The target is the tetrapyrrole biosynthesis glutamyl-tRNA reductase dimerisation domain-containing protein from Hydrogenophaga.

Target sequence: MTESELDPRRLRQVVAPAVDAVCAHRMACGRTPDREQLTAIREALEDHVLQALQQVDLTVMPRDWSWERAAEAFAAELAEVLMKQR

Starting nanobody binder, numbered sequentially along the chain: DVQLVESGGGLVQAGGSLGLSCAASGTFSIALLMGWYRQAPGKQREMVATSLVPGITLYADSAKGRFTISRDNAKNTVYLQMNSLKPEDTAVYYCNYIIYGRGGRIPNYWGQGTQVTVSS

Predicted complex (target, then binder):
């Protein structure tokens, strides 16, 4: 997978459930993010997922795997990290 | 700074079994990917087994049914159980981690390797 094959709109779509989970967690803790905080959360998750994807050789993935599935898995794991931070 | 240390390599007869482990030491938030590669003399390094994240694993065709990867996130350790070993499994085995580090960096680390030799 080259960088030219990664569509930023698709990355945002794939990462969105993880962003929602972080936001829901903060709302439950009484710390609902404002617009700027929401943007920062989304951008951080997207950037970290992209960095993780750059470390993975997608040519060795099973035939039914795609960068989107790998991105979803990384996003979920990284969201758990963010939810444990203050 | 993160260091990976492999152990468990050695000499074993064909048909035998061997367990490898690789422990990560240093300061980091979590290990994302933990995996095993191998390189035989005169060949390119190849993926053997990868734990992409907890609960999702990948195996090379040559390893399926014989090798099992597992991970212990609390100990930051990945394991490779190798059964029904063949002479063609002879190689230096390397562990590989993708780690969520300080400052949001996601570096890639490799161990120094452990020799596995399977005699006929």
């Amino acid at each position: 997978m080259t960088e030219s094959e990664l569509d930023p709109r698709r990355l945002r779509q794939v990462v969105a459930p993880a962003v929602d989970a972080v936001c829901a967690h903060r709302m439950a803790c009484g710390r609902t993010p404002d617009r700027e905080q929401l943007t920062a959360i989304r951008e951080a998750l997207e950037d970290h997922v992209l960095q993780a994807l750059q470390q993975v050789d997608l040519t060795v993935m099973p035939r039914d795997w795609s960068w989107e599935r790998a991105a979803e898995a990384f996003a979920a794991e990284l969201a758990e990290v963010l939810m444990k931070q203050r | 700074d993160v260091q990976l240390v492999e152990s468990g390599g050695g000499l074993v007869q064909a048909g035998g079994s061997l367990g490898l482990s690789c422990a990560a030491s240093g300061t980091f938030s979590i290990a994302l990917l933990m995996g095993w590669y191998r390189q035989a003399p005169g060949k390119q390094r190849e993926m053997v087994a990868t734990s992409l994240v907890p609960g999702i694993t990948l195996y090379a065709d040559s390893a399926k049914g014989r090798f099992t990867i597992s991970r212990d996130n609390a100990k930051n350790t990945v394991y490779l159980q190798m059964n029904s070993l063949k002479p063609e499994d002879t190689a230096v085995y390397y562990c590989n981690y993708i780690i969520y580090g300080r400052g949001g960096r996601i570096p890639n680390y490799w161990g120094q390797g452990t020799q596995v030799t399977v005699s006929s």

All structures and outcomes here come from computed predictions, not measurements, so real binding may differ.

The first mutant carries I56Y, in the binder's CDR2. What this edit produces is tighter predicted binding. The isoleucine only grazes target A73, whereas the tyrosine lies against R69 and A70 on a target helix and hydrogen-bonds to the backbone of S66 in the adjoining loop. A broad ring tipped with a hydroxyl seems to suit this junction. Elsewhere, binder Y37, M47 and T50 gain contacts along target V60 to P62, while binder L52 loosens. Y56 is carried forward.

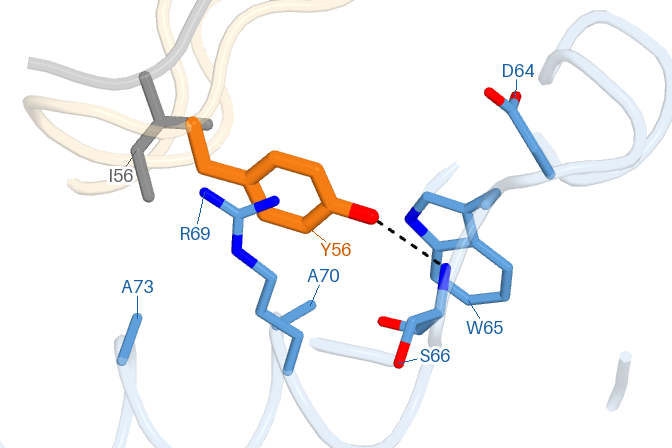
I56Y, with the old side chain gray, the new one orange, and target residues including S66, R69 and A70 blue. Throughout, dashed lines are the polar contacts of just the one model drawn; the text goes by what most predictions agree on, which may be fewer bonds.

The next mutant combines L32D in CDR1 with L52W in CDR2. Predicted binding verdict: greatly worsened. Binder L32 had rested against target F74, E77 and L78, with binder L52 skimming V56, W65 and F74. The mutant cannot be placed reliably, so its contacts are unknown. A carboxylate facing a greasy patch and a glutamate is a plausible cause, but so is the bulk of tryptophan.

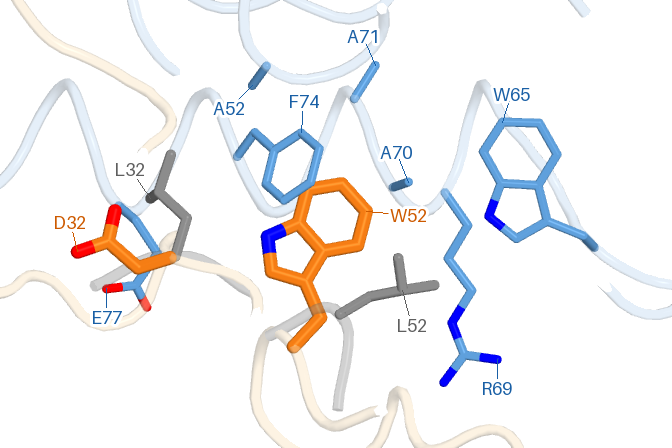
L32D and L52W laid onto the earlier pose, near target W65, A70, F74 and E77.

With the running best as the baseline, N108Y in CDR3 lowers predicted affinity. The asparagine hydrogen-bonds to the backbone of target Q55, while the tyrosine merely leans on that residue. Binder T50 also loses touch with target M61. The ring apparently does not repay the lost hydrogen bond, and N108 stays.

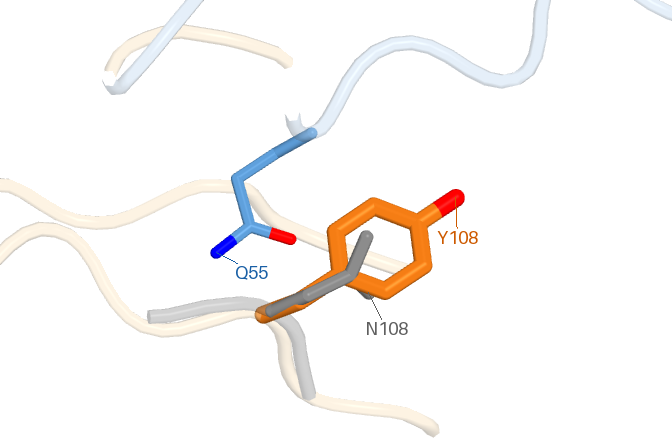
N108Y beside target Q55.

What P54I in CDR2 and Y100K in CDR3 do together, basically, is sharply reduce predicted binding. Binder P54 had only brushed target E77, but binder Y100 had hydrogen-bonded to target H48 and covered L78 and V81. No dependable pose emerges for the mutant. A charge against those nonpolar side chains could be costly, though removing the proline may also disturb CDR2.

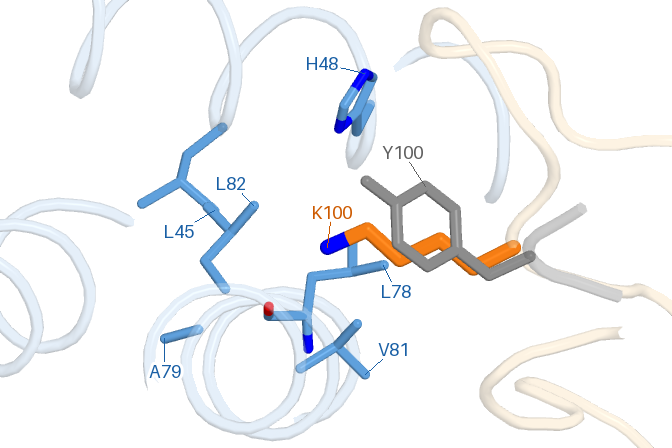
Y100K laid onto the earlier pose, near target H48, L78 and V81.

What L52P in CDR2 and R105T in CDR3 produce is weaker modelled binding. The proline sits more closely against target W65 and F74 than the leucine does, while the threonine gives up the arginine's faint contact with target Q51. These contacts do not readily explain the loss. Proline may strain the backbone, but the pair cannot separate the two edits.

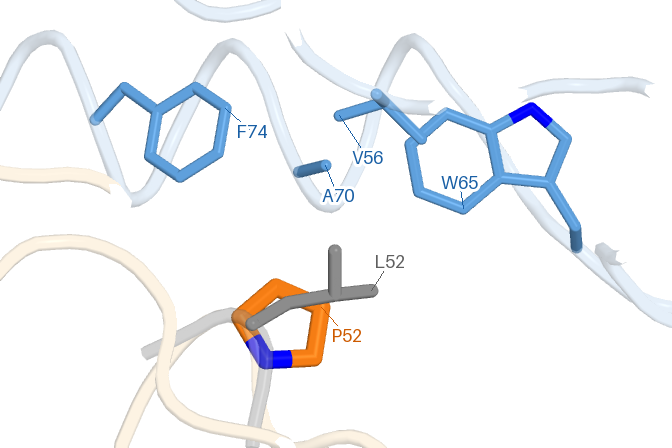
L52P with target V56, W65, A70 and F74.

Now consider L33S, in CDR1. Predicted binding verdict: improved. The leucine hardly reaches target V56, and the serine makes no lasting contact at all. Binder Y37 even leaves target V60, and binder N108 loses its bond to the backbone of target Q55. The contacts therefore do not account for the gain. S33 joins Y56 in the running best.

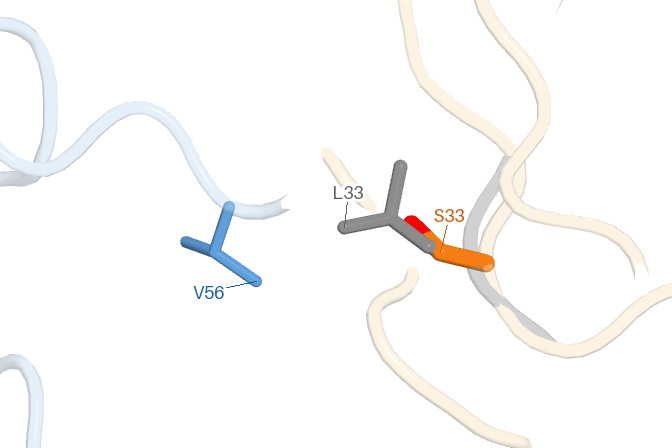
L33S near target V56.

Against that baseline, the CDR2 pair L52I and Y56L lowers predicted affinity. Binder I52 firms up the leucine's marginal contacts with target W65, A70 and F74. Binder L56 still meets target R69 and A70 but cannot make the tyrosine's hydrogen bond to S66, and the bond from the binder's G104 backbone to target H48 also goes. The lost polar contacts may outweigh the closer fit, and neither edit is kept.

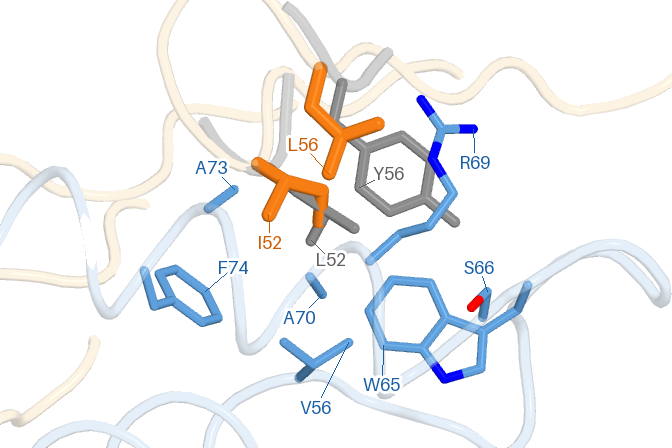
L52I and Y56L with target W65, S66, R69, A70 and F74.

What L32R does on its own is greatly reduce predicted binding. The leucine had nestled against target F74 and L78, and with arginine there the binder has no trustworthy placement. This single edit shows that position 32 matters in itself, probably because a long, charged side chain is a poor partner for that hydrophobic helix face.

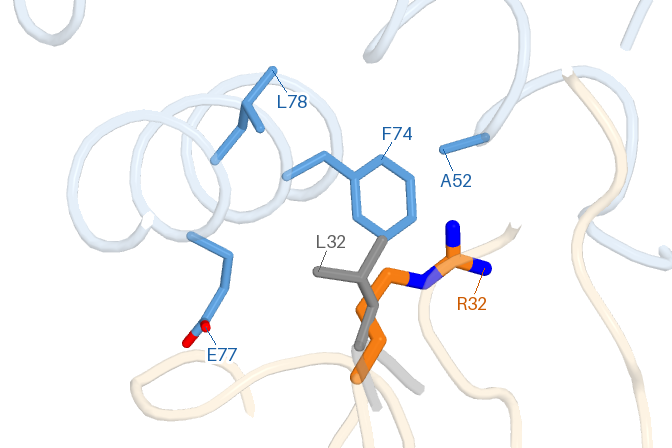
L32R with target A52, F74, E77 and L78.

Another CDR2 mutant pairs L52I with V53G. What it produces is tighter predicted binding. Binder I52 settles against target W65, A70, A73 and F74, where the leucine's contacts were glancing at most. Glycine surrenders the valine's hold on target A73 and F74 and just brushes E77. Farther off, binder K64 forms a salt bridge with target D64, and binder Y37 and M47 reach target V60 and M61. Glycine may give the loop room to seat differently, although neither edit is tested alone. Both are carried forward.

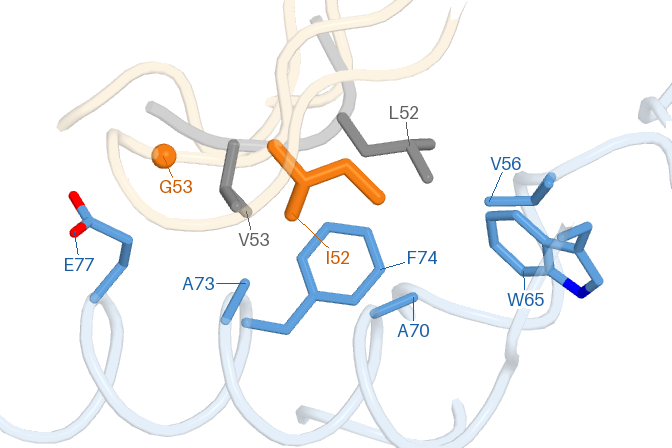
L52I and V53G with target W65, A70, A73, F74 and E77.

Next come L32K in CDR1 and I106Q in CDR3. Computed binding verdict: much worsened. Binder L32 had covered target F74 and L78, while binder I106 had lain along target H48, Q51 and A52, its backbone bonded to Q55. With both side chains made polar, the pose becomes uncertain. The result echoes L32R, but the glutamine may contribute too.

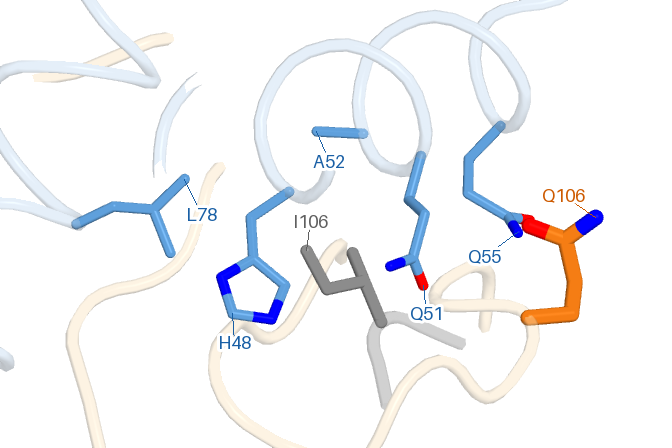
I106Q laid onto the earlier pose, near target H48, Q51, A52 and Q55.

Relative to the running best, Y56N with L58G in CDR2 lowers expected affinity. The short asparagine touches target A73 in place of the tyrosine's W65, R69, A70 and hydrogen bond to S66. Glycine keeps only a trace of the leucine's contact with target W65. Binder T50 gains that tryptophan, and a salt bridge from binder D61 to target R63 replaces the one from binder K64 to target D64. These gains seem too small to make up for two shortened side chains.

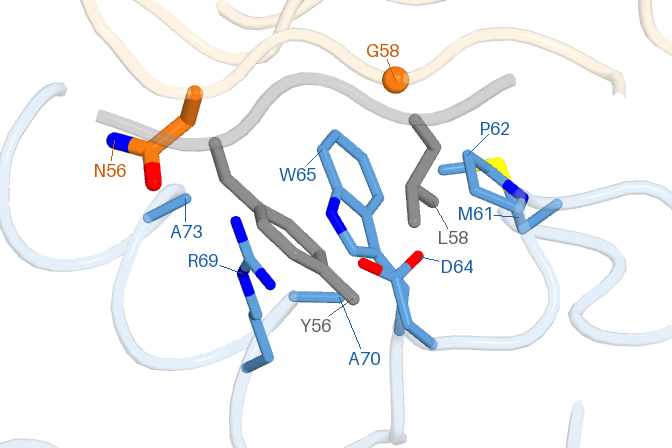
Y56N and L58G with target P62, W65, R69, A70 and A73.

What L32Q does, basically, is cut predicted binding severely. The leucine's fit against target F74 and L78 gives way to a complex that cannot be modelled with confidence. Glutamine is neutral and not far from leucine in size, which suggests that polarity, even without charge, is enough to spoil this contact.

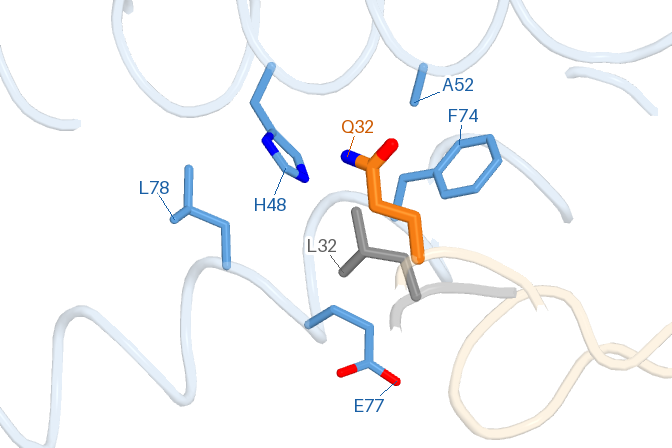
L32Q with target F74, E77 and L78.

What L32D in CDR1 and L58V in CDR2 produce is far weaker predicted binding. The two leucines had met target F74 and L78, and target W65, respectively, and the mutant has no reliable pose. Given the single edits at position 32, aspartate is the likelier cause, so we learn little about the valine.

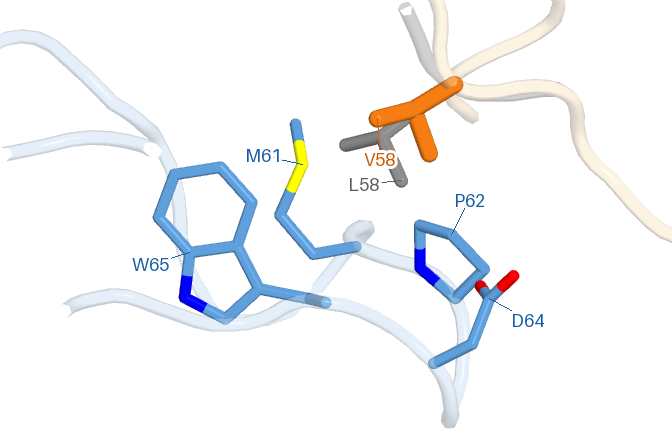
L58V laid onto the earlier pose, near target M61, P62, D64 and W65.

Take the CDR3 neighbours R105T and I106D. Predicted binding verdict: greatly worsened. Neither residue at binder position 105 holds a steady contact. Aspartate at 106 abandons the isoleucine's place along target H48, Q51 and A52, loses the backbone hydrogen bond, and only grazes Q55. Among other shifts, binder Y100 parts from target V81. This stretch of helix probably prefers a nonpolar partner, although R105T may share in the loss.

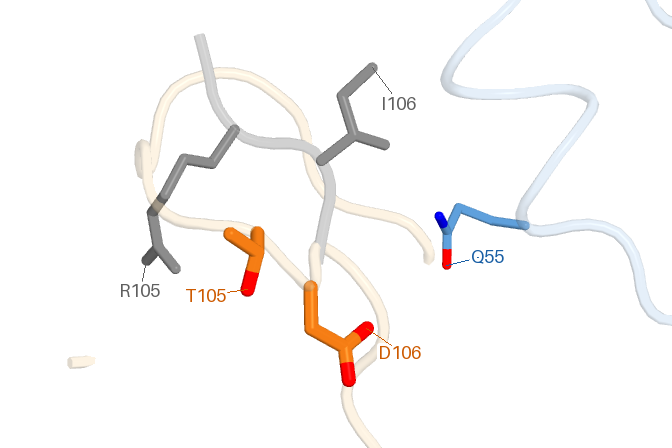
R105T and I106D near target Q55, with the old binder laid onto the new pose.

With the running best as the baseline, S29L in CDR1 plus Y100L in CDR3 raises predicted affinity. Binder position 29 has no stable target contact before or after. Binder L100 keeps target L78 and V81 while letting go of H48, so an aromatic ring is dispensable here. Leucine may match those aliphatic partners better, but an indirect effect of L29 cannot be excluded. Both edits are kept.

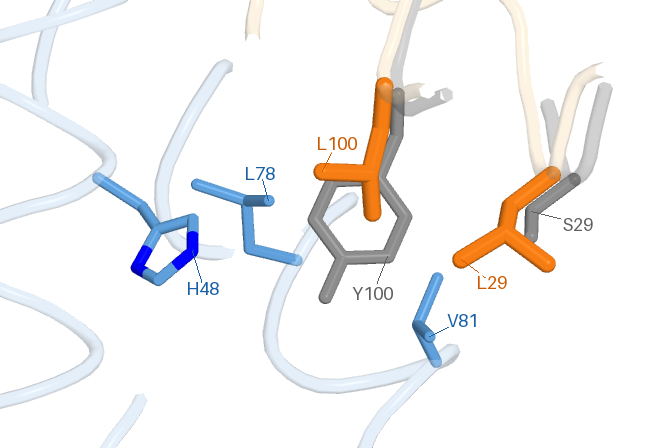
S29L and Y100L with target H48, L78 and V81.

What Y56D in CDR2 and I106V in CDR3 do is strongly reduce modelled binding. The valine preserves the isoleucine's contacts and adds a hydrogen bond from its backbone to target Q51. The aspartate gains a salt bridge with target R69 but loses W65, S66 and A70, and the bridge from binder K64 to target D64 disappears. The contacts point toward position 56, where a charge pair seems a poor substitute for the tyrosine.

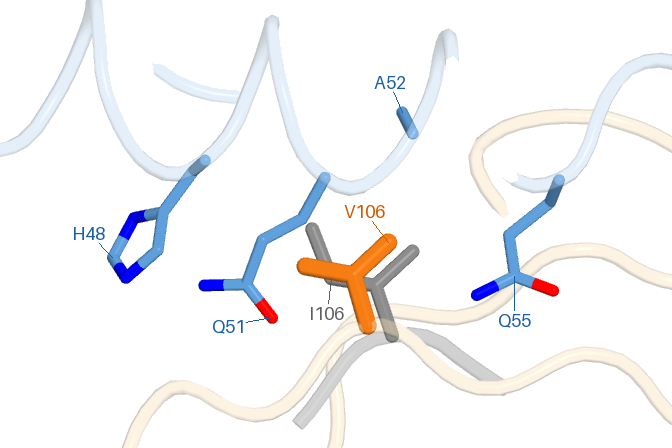
I106V with target H48, Q51, A52 and Q55.

What Y56P in CDR2 and I98V in CDR3 produce is much weaker predicted binding. Binder V98 touches target Q55, as the isoleucine does. Proline retains only target R69 among the tyrosine's partners, and the hydrogen bond to S66 is gone. Although binder L32 and P54 gain contact with target E77, losing the tyrosine is again the likelier explanation.

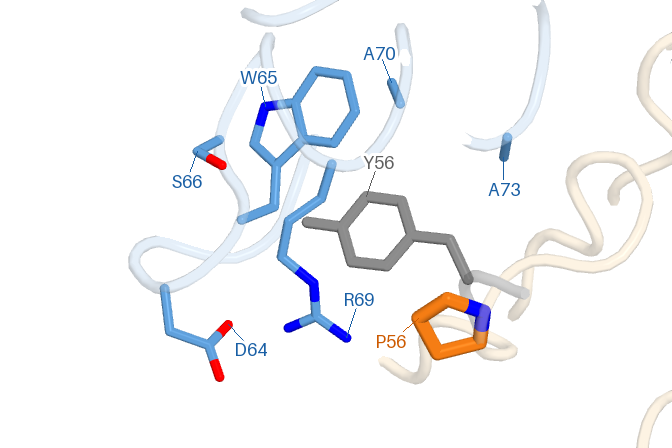
Y56P with target W65, S66, R69 and A70.

Now take S33L in CDR1 with L58A in CDR2. Predicted binding verdict: improved. The restored leucine touches target F74, as the serine does by this stage, and alanine mostly withdraws from target W65. Binder T50 now hydrogen-bonds to that tryptophan, and binder M47 trades its packing against target V60 for a backbone-to-backbone bond, though binder N108 loses a hydrogen bond to target Q55. A smaller residue at 58 may let the target loop settle closer, but neither edit is isolated. Both are kept.

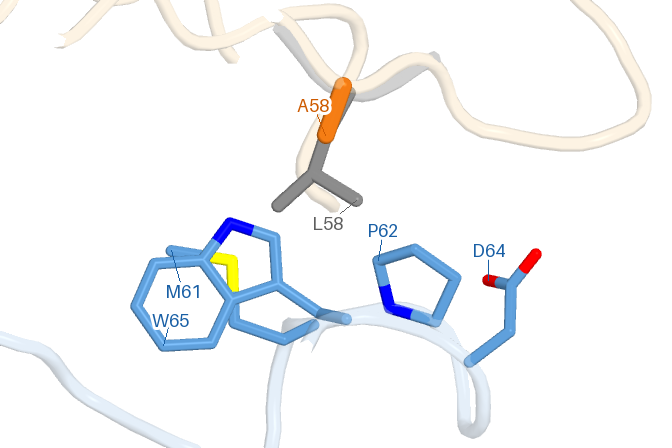
L58A with target M61, P62, D64 and W65.

This mutant is the best overall, with a confidently modelled interface and far better predicted binding than the start. It carries S29L, L52I, V53G, I56Y, L58A and Y100L, with position 33 back at leucine.

Final sequence: DVQLVESGGGLVQAGGSLGLSCAASGTFLIALLMGWYRQAPGKQREMVATSIGPGYTAYADSAKGRFTISRDNAKNTVYLQMNSLKPEDTAVYYCNYIILGRGGRIPNYWGQGTQVTVSS

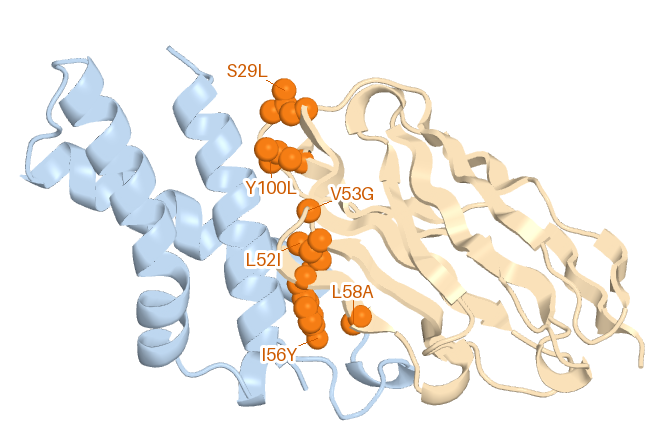
The whole final complex, with the target pale blue, the binder pale orange, and side chains that differ from the start as orange spheres.

The predictions favor a binder that covers this target's helices with aliphatic side chains: L32 against target F74 and L78, I52 against A70, A73 and F74, L100 against L78 and V81, and I106 along H48, Q51 and A52. They also favor specific polar contacts, with binder Y56 bonding to the backbone of target S66 and binder N108 to that of target Q55. Binder Y37, M47, T50 and K64 hold the target stretch from V60 to W65, and small residues at binder positions 53 and 58 do well alongside their partner edits.

Above all, the predictions argue against polar or charged residues at binder position 32. Tyrosine at 108 is also disfavored. On the less direct evidence of paired edits, so are charge at 100, polarity at 106, proline at 52, and giving up the tyrosine at 56.